Student: What is the starting design, and how does it sit on its target?

The target is the exodeoxyribonuclease VII small subunit from a Bacteroidales bacterium: MKTETYTQKFEELTKIVKDLEKGDIAIDEMTEKIKKALVLIQDCKQSLNTVNEDVSKIIDEINIANDDY

The starting binder is a 93-residue minibinder: SPAIIILIMLFQLLEKFLERLYRLIVRYWRKIRNAKRAAEAYHEEEEGHSHHAVVEEEDYEELEREIRRLKRAVKKMKKDMRKDFAEIKKKSP

Structure prediction before any mutation:
């Protein structure tokens, strides 16, 4: 599976937002770049959710091994 | 745990990008609306229409609809991220 790393997605997102903030962009190009930024944010969010699931499993395994259940 | 703290910081950073994006969407929506009103006023008063005037009120309305759609998508994504963030905070001591 070939996906950009979280860092690469974040750098691309930063560039797109910076370009939009400059205001040098034609209106129709603006909507395209805003859509790209939203996709990148969703991808970053999904990556963080995956890491969160992995961390949650580790925490659950520790809690089960520890005691009180 | 350090991993959970880093995740929280990264989610907060993404939320900041969403807020910046929302502000940009609102700013551009205002620009489009102002351009639409200026075009309408000019079109009514003057007979003349430029090549820009052929790109008419319907094109501006389409753009407004698209921007409204993006605004809703940003709000939905912020709500989803707040849910995910709340779940992560429950795991933090």
């Amino acid at each position: 599976m070939k996906t950009e790393t979280y860092t690469q997605k974040f750098e691309e997102l930063t560039k797109i937002v910076k370009d939009l903030e400059k205001g040098d962009i034609a209106i129709d190009e603006m909507t395209e770049k805003i859509k790209k930024a939203l996709v990148l944010i969703q991808d970053c969010k999904q990556s963080l959710n995956t890491v969160n699931e992995d961390v949650s499993k580790i925490i659950d395994e520790i809690n089960i091994a520890n005691d009180d259940y | 745990s350090p991993a959970i703290i880093i995740l929280i910081m990264l989610f907060q950073l993404l939320e900041k990008f969403l807020e910046r994006l929302y502000r940009l969407i609102v700013r551009y929506w205002r620009k489009i609306r102002n351009a639409k009103r200026a075009a309408e006023a000019y079109h009514e008063e003057e007979e003349g229409h430029s090549h820009h005037a052929v790109v008419e009120e319907e094109d501006y309305e389409e753009l407004e609809r698209e921007i409204r759609r993006l605004k809703r998508a940003v709000k939905k994504m912020k709500k989803d991220m707040r849910k995910d963030f709340a779940e992560i905070k429950k795991k933090s001591p």

Tutor: Two binder helices lie along the target's helices. The first lays mostly hydrophobic side chains against target residues including Phe10, Val17 and Leu48. The second runs past target Ile34 and Leu38, with salt bridges to Lys35 and Lys45. Every structure and outcome here is predicted, and none is measured.

Student: Which way does affinity move with glutamate in place of the binder's Leu13 and lysine in place of Leu14?

Tutor: Downward, by prediction, with no reliable pose. Both leucines cover target Phe10, and Leu14 also meets Cys44 and Lys45. Burying charges there is probably costly, though either mutation could be responsible.

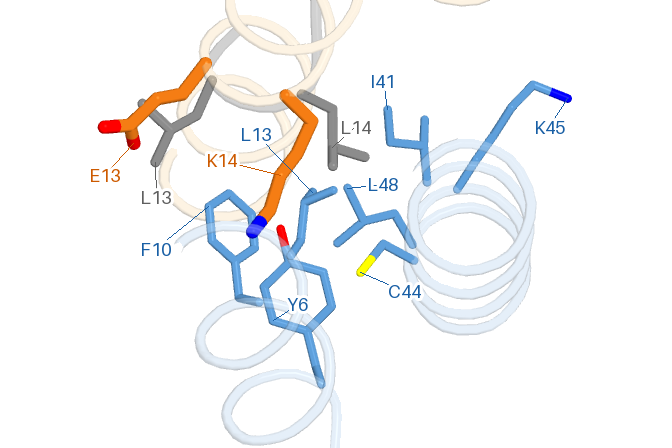
Glu13 and Lys14 overlaid on the baseline pose near target Phe10 and Cys44, with old side chains gray, new ones orange and target residues blue. Throughout, dashed lines are the polar contacts of just the one model drawn; some don't hold up in repeat predictions, and the text doesn't count them.

Student: Weaker or stronger with tyrosine in place of Trp29?

Tutor: Neither, in the model. Neither ring holds a steady contact with the target, and a few contacts shuffle elsewhere.

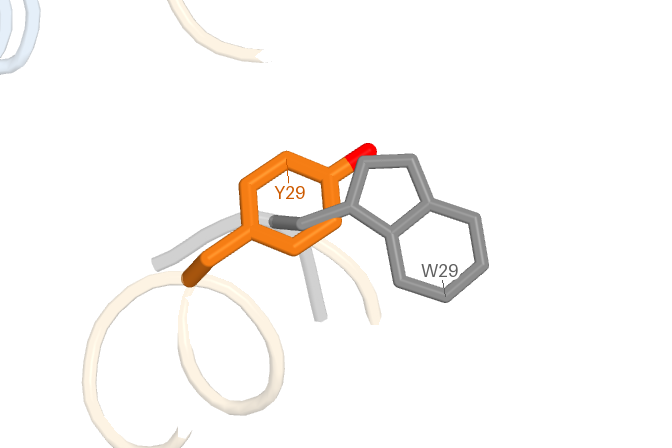
Tyrosine in place of Trp29, with no target residue close enough to draw.

Student: How does the bound state respond to tyrosine in place of Leu24 and leucine in place of Tyr28?

Tutor: It is predicted to be destabilised, and the pose becomes uncertain. Leu24 rests against target Leu20 and Glu21, while Tyr28 hydrogen-bonds to the backbone of target Leu20 and touches Met30 and Ile34. Leucine cannot supply that bond, and a ring at 24 may crowd the site.

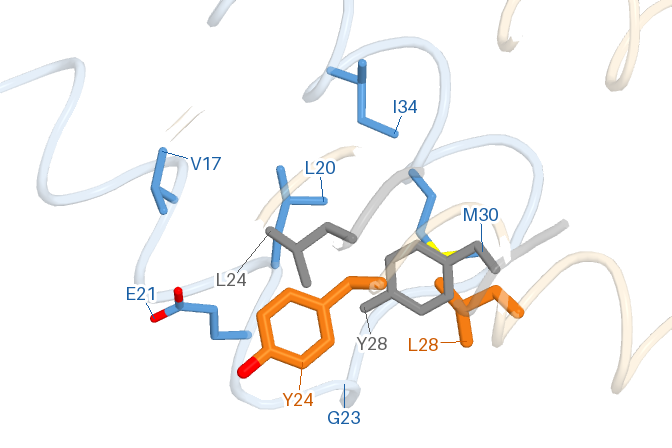
Tyr24 and Leu28 overlaid on the baseline pose near target Leu20, Glu21 and Met30.

Student: What is the binding outcome with glycine in place of Ala73?

Tutor: Predicted binding is about the same. Alanine only grazes target Leu38, so glycine gives up little.

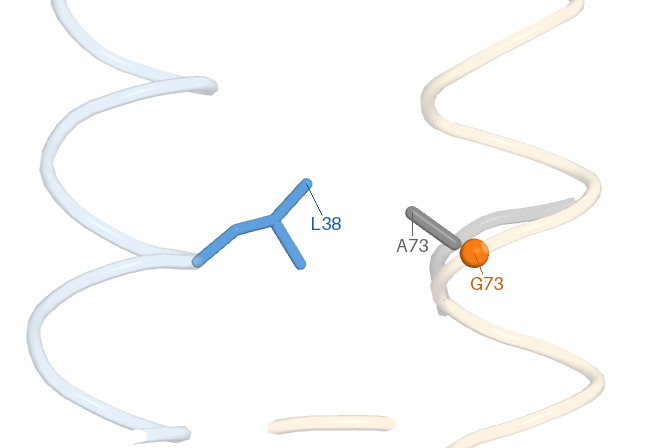
Glycine in place of Ala73 near target Leu38.

Student: Where does affinity go with alanine in place of Leu21 and tryptophan in place of Leu63?

Tutor: It is expected to drop sharply, and no dependable pose emerges. Leu21 nestles among target Ile34, Ala37 and Leu38, while Leu63 brushes Ile27 and Thr31. Alanine may leave a cavity, tryptophan may clash, or both.

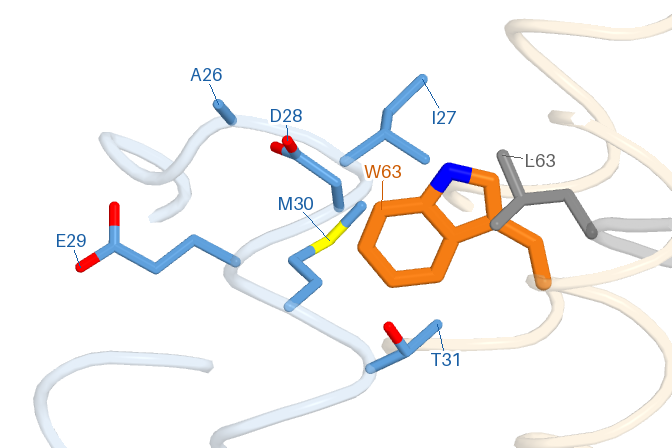
Trp63 overlaid on the baseline pose near target Ile27, Met30 and Thr31.

Student: Weaker or stronger with leucine in place of Arg20 and serine in place of Asp80?

Tutor: Neither, as modelled. Position 20 loses its contact with target Val17 and its salt bridge to Glu21, while Ser80 hydrogen-bonds to target Lys45, which aspartate hardly reaches. The effects may cancel or both be small.

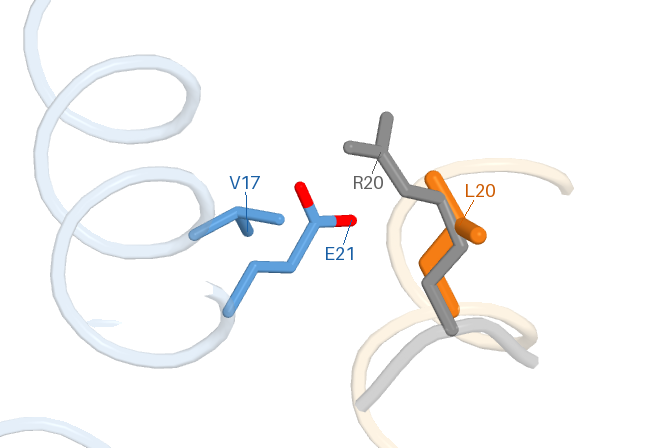
Leucine in place of Arg20 near target Val17 and Glu21.

Student: What does threonine in place of Ile4 do to the bound state?

Tutor: The modelled stability hardly changes. Isoleucine lies against target Val55 and Ile59, whereas threonine just skims Ile59. Packing at this end of the interface seems to contribute little.

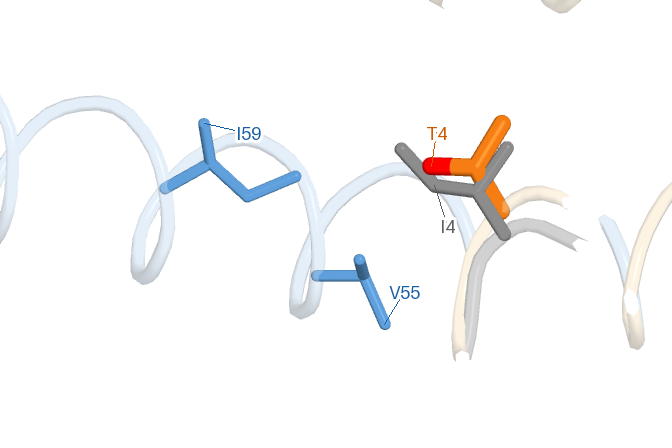
Threonine in place of Ile4 near target Val55 and Ile59.

Student: How does binding fare with glycine in place of Asp80?

Tutor: It is predicted to stay level. Both residues have only marginal contact with target Lys45, so the acid apparently adds little.

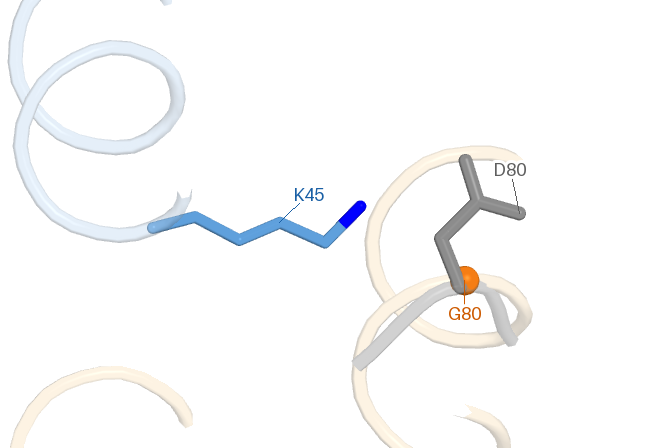
Glycine in place of Asp80 near target Lys45.

Student: Which way does tyrosine in place of Phe11 shift affinity?

Tutor: Neither way, by prediction. The ring stays on target Leu48 and gains a hydrogen bond to Asn49. The binder's Asp84 loses its own bond to Asn49, so this may be an even trade.

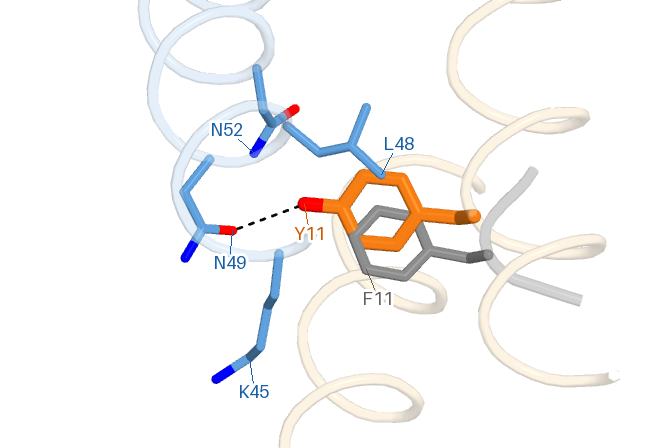
Tyrosine in place of Phe11 near target Leu48 and Asn49.

Student: Weaker or stronger with aspartate in place of Leu18 and lysine in place of Arg20?

Tutor: Much weaker in the prediction, without a trustworthy pose. Leu18 sits on target Ile41, a poor partner for a carboxylate. Since an earlier candidate tolerates losing Arg20 and its bridge to target Glu21, aspartate is the likelier cause, though it is not isolated.

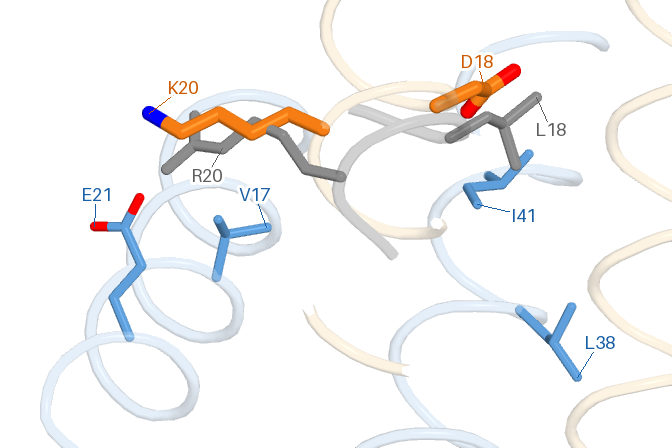
Asp18 and Lys20 near target Val17, Glu21, Leu38 and Ile41.

Student: How is the bound state affected by valine in place of Leu7?

Tutor: It is predicted to be stabilised, and this becomes the baseline. Leucine touches target Leu48, Val51 and Asn52, while valine keeps only Asn52. The smaller side chain might let the helix settle, but the contact shifts elsewhere match those seen with Tyr29, so they do not explain the gain.

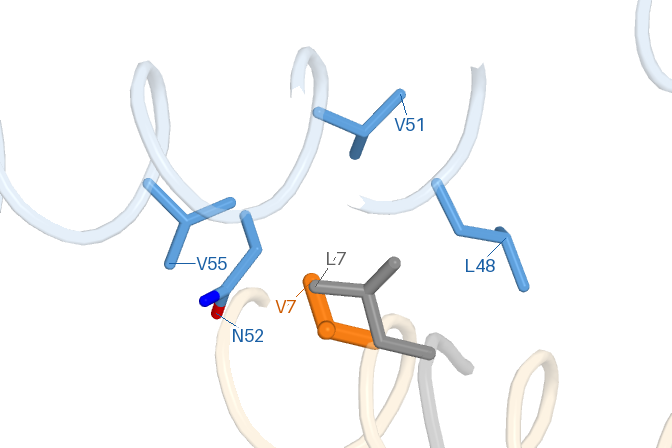
Valine in place of Leu7 near target Leu48, Val51, Asn52 and Val55.

Student: What is the outcome with threonine in place of Tyr28 and phenylalanine in place of Tyr60?

Tutor: Essentially unchanged predicted binding, in a shifted pose. In this baseline, Tyr28 touches target Ile25 and Met30 and hydrogen-bonds to that isoleucine's backbone. Threonine keeps only Met30, while Phe60 sits more firmly on target Ile27, perhaps compensating.

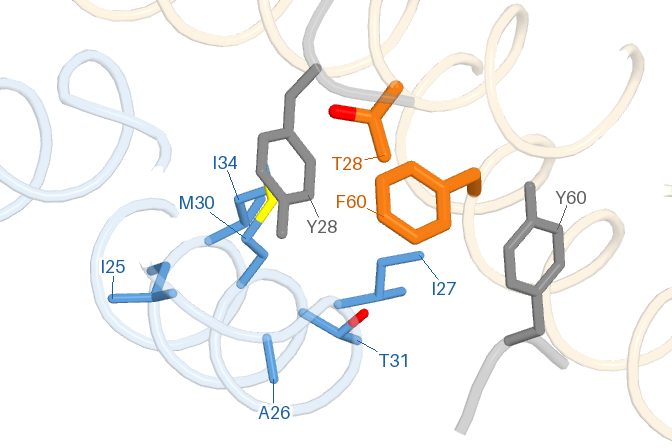
Thr28 and Phe60 near target Ile25, Ile27 and Met30.

Student: Where does affinity head with leucine in place of Ile4 and isoleucine in place of Phe11?

Tutor: Downward, the model suggests. Leu4 touches target Val55 as well as Ile59, and Ile11 still meets Leu48, so the contacts do not explain it. An aromatic ring at 11 may matter, but the pair leaves that open.

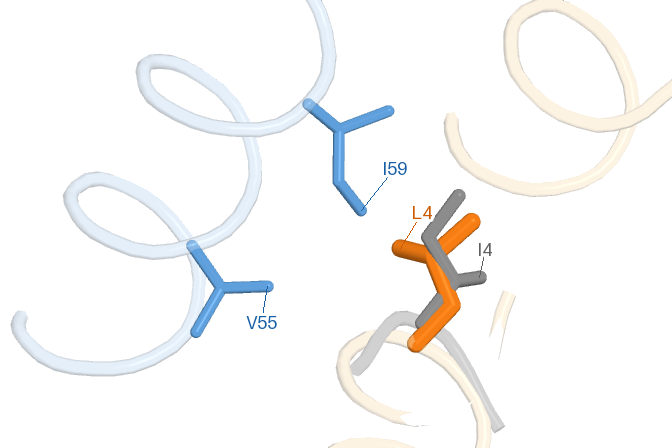
Leucine in place of Ile4 near target Val55 and Ile59.

Student: Weaker or stronger with aspartate in place of Glu66 and arginine in place of Met77?

Tutor: Weaker, as predicted, and the pose moves. The shorter Asp66 leaves target Ile34 and Lys35 and only grazes Leu38. Arg77 swaps packing against target Lys45 for a hydrogen bond to Asn49. Either loss could matter.

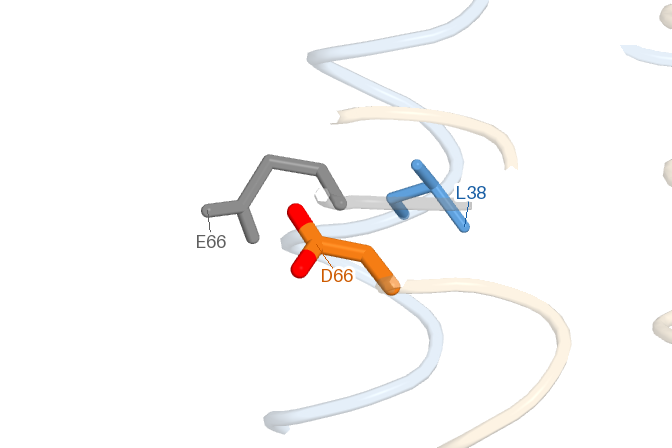
Aspartate in place of Glu66 near target Leu38, with the old binder overlaid on the new pose.

Student: What happens to the bound state with glutamine in place of Leu13?

Tutor: It is greatly stabilised in the prediction, and Gln13 joins Val7 in the baseline. Glutamine keeps leucine's contact with target Phe10 and adds a hydrogen bond to Tyr6. A neutral amide seems to suit this spot, offering a polar bond without the charge that glutamate brings.

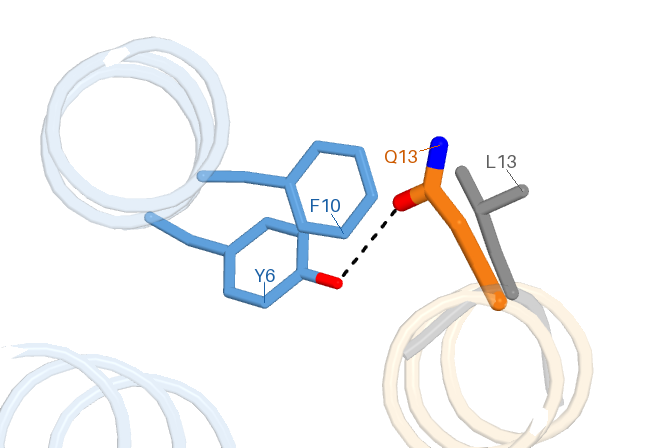
Glutamine in place of Leu13 near target Tyr6 and Phe10.

Student: How does binding fare with arginine in place of Met77 on its own?

Tutor: Predicted binding is severely impaired. Methionine lies against target Ile41 and Lys45, and arginine abandons both for a hydrogen bond to Asn49. The binder's Val7 also loses contacts. Lost packing and a positive charge near Lys45 are plausible causes, and may explain the earlier pair too.

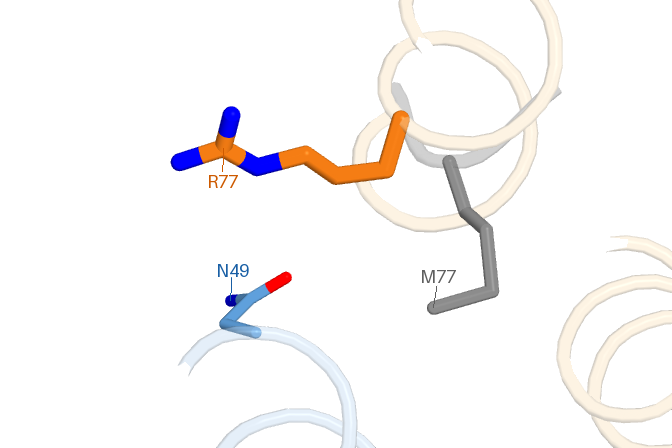
Arginine in place of Met77 near target Asn49, with the old binder overlaid on the new pose.

Student: Which way does affinity shift with leucine in place of Ile25 and glutamate in place of Asp84?

Tutor: Upward, by prediction, and both mutations are kept. Neither residue at 25 steadily touches the target. Asp84 only brushes target Asn49 in the baseline, whereas the longer glutamate forms a salt bridge with Lys45. That bridge is a plausible reason, though neither mutation appears alone.

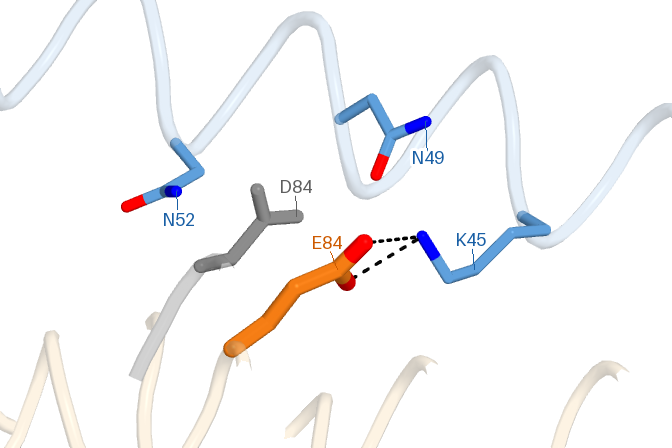
Glutamate in place of Asp84 near target Lys45, Asn49 and Asn52.

Student: Which design is best overall?

Tutor: That last candidate, carrying Val7, Gln13, Leu25 and Glu84. It is predicted to bind far better than the start, with a confidently modelled interface.

Its sequence is: SPAIIIVIMLFQQLEKFLERLYRLLVRYWRKIRNAKRAAEAYHEEEEGHSHHAVVEEEDYEELEREIRRLKRAVKKMKKDMRKEFAEIKKKSP

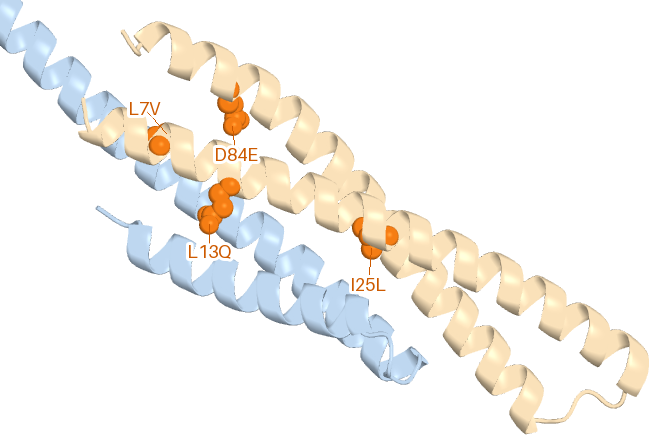
The final complex, with the target pale blue, the binder pale orange and side chains that differ from the start as orange spheres.

Student: So what does this target want from a binder?

Tutor: The predictions favor a hydrophobic face with well-placed polar partners. On the binder's first helix, Leu10, Phe11, Leu14, Phe17 and Leu24 cover a stretch including target Phe10, Val17, Leu20 and Leu48. Position 7 prefers valine to leucine, and position 13 prefers glutamine, which reaches target Tyr6. On the second helix, Leu63, Leu70 and Met77 cover target Ile27, Ile34, Leu38 and Ile41, with glutamates at 62 and 84 pairing with Lys35 and Lys45. Positions 4, 29, 73 and 80 tolerate some change.

The clearest thing to avoid is arginine at 77. Paired mutations also caution, less specifically, against charges at 13, 14 and 18, shrinking Leu21, and bulky rings at 24 or 63.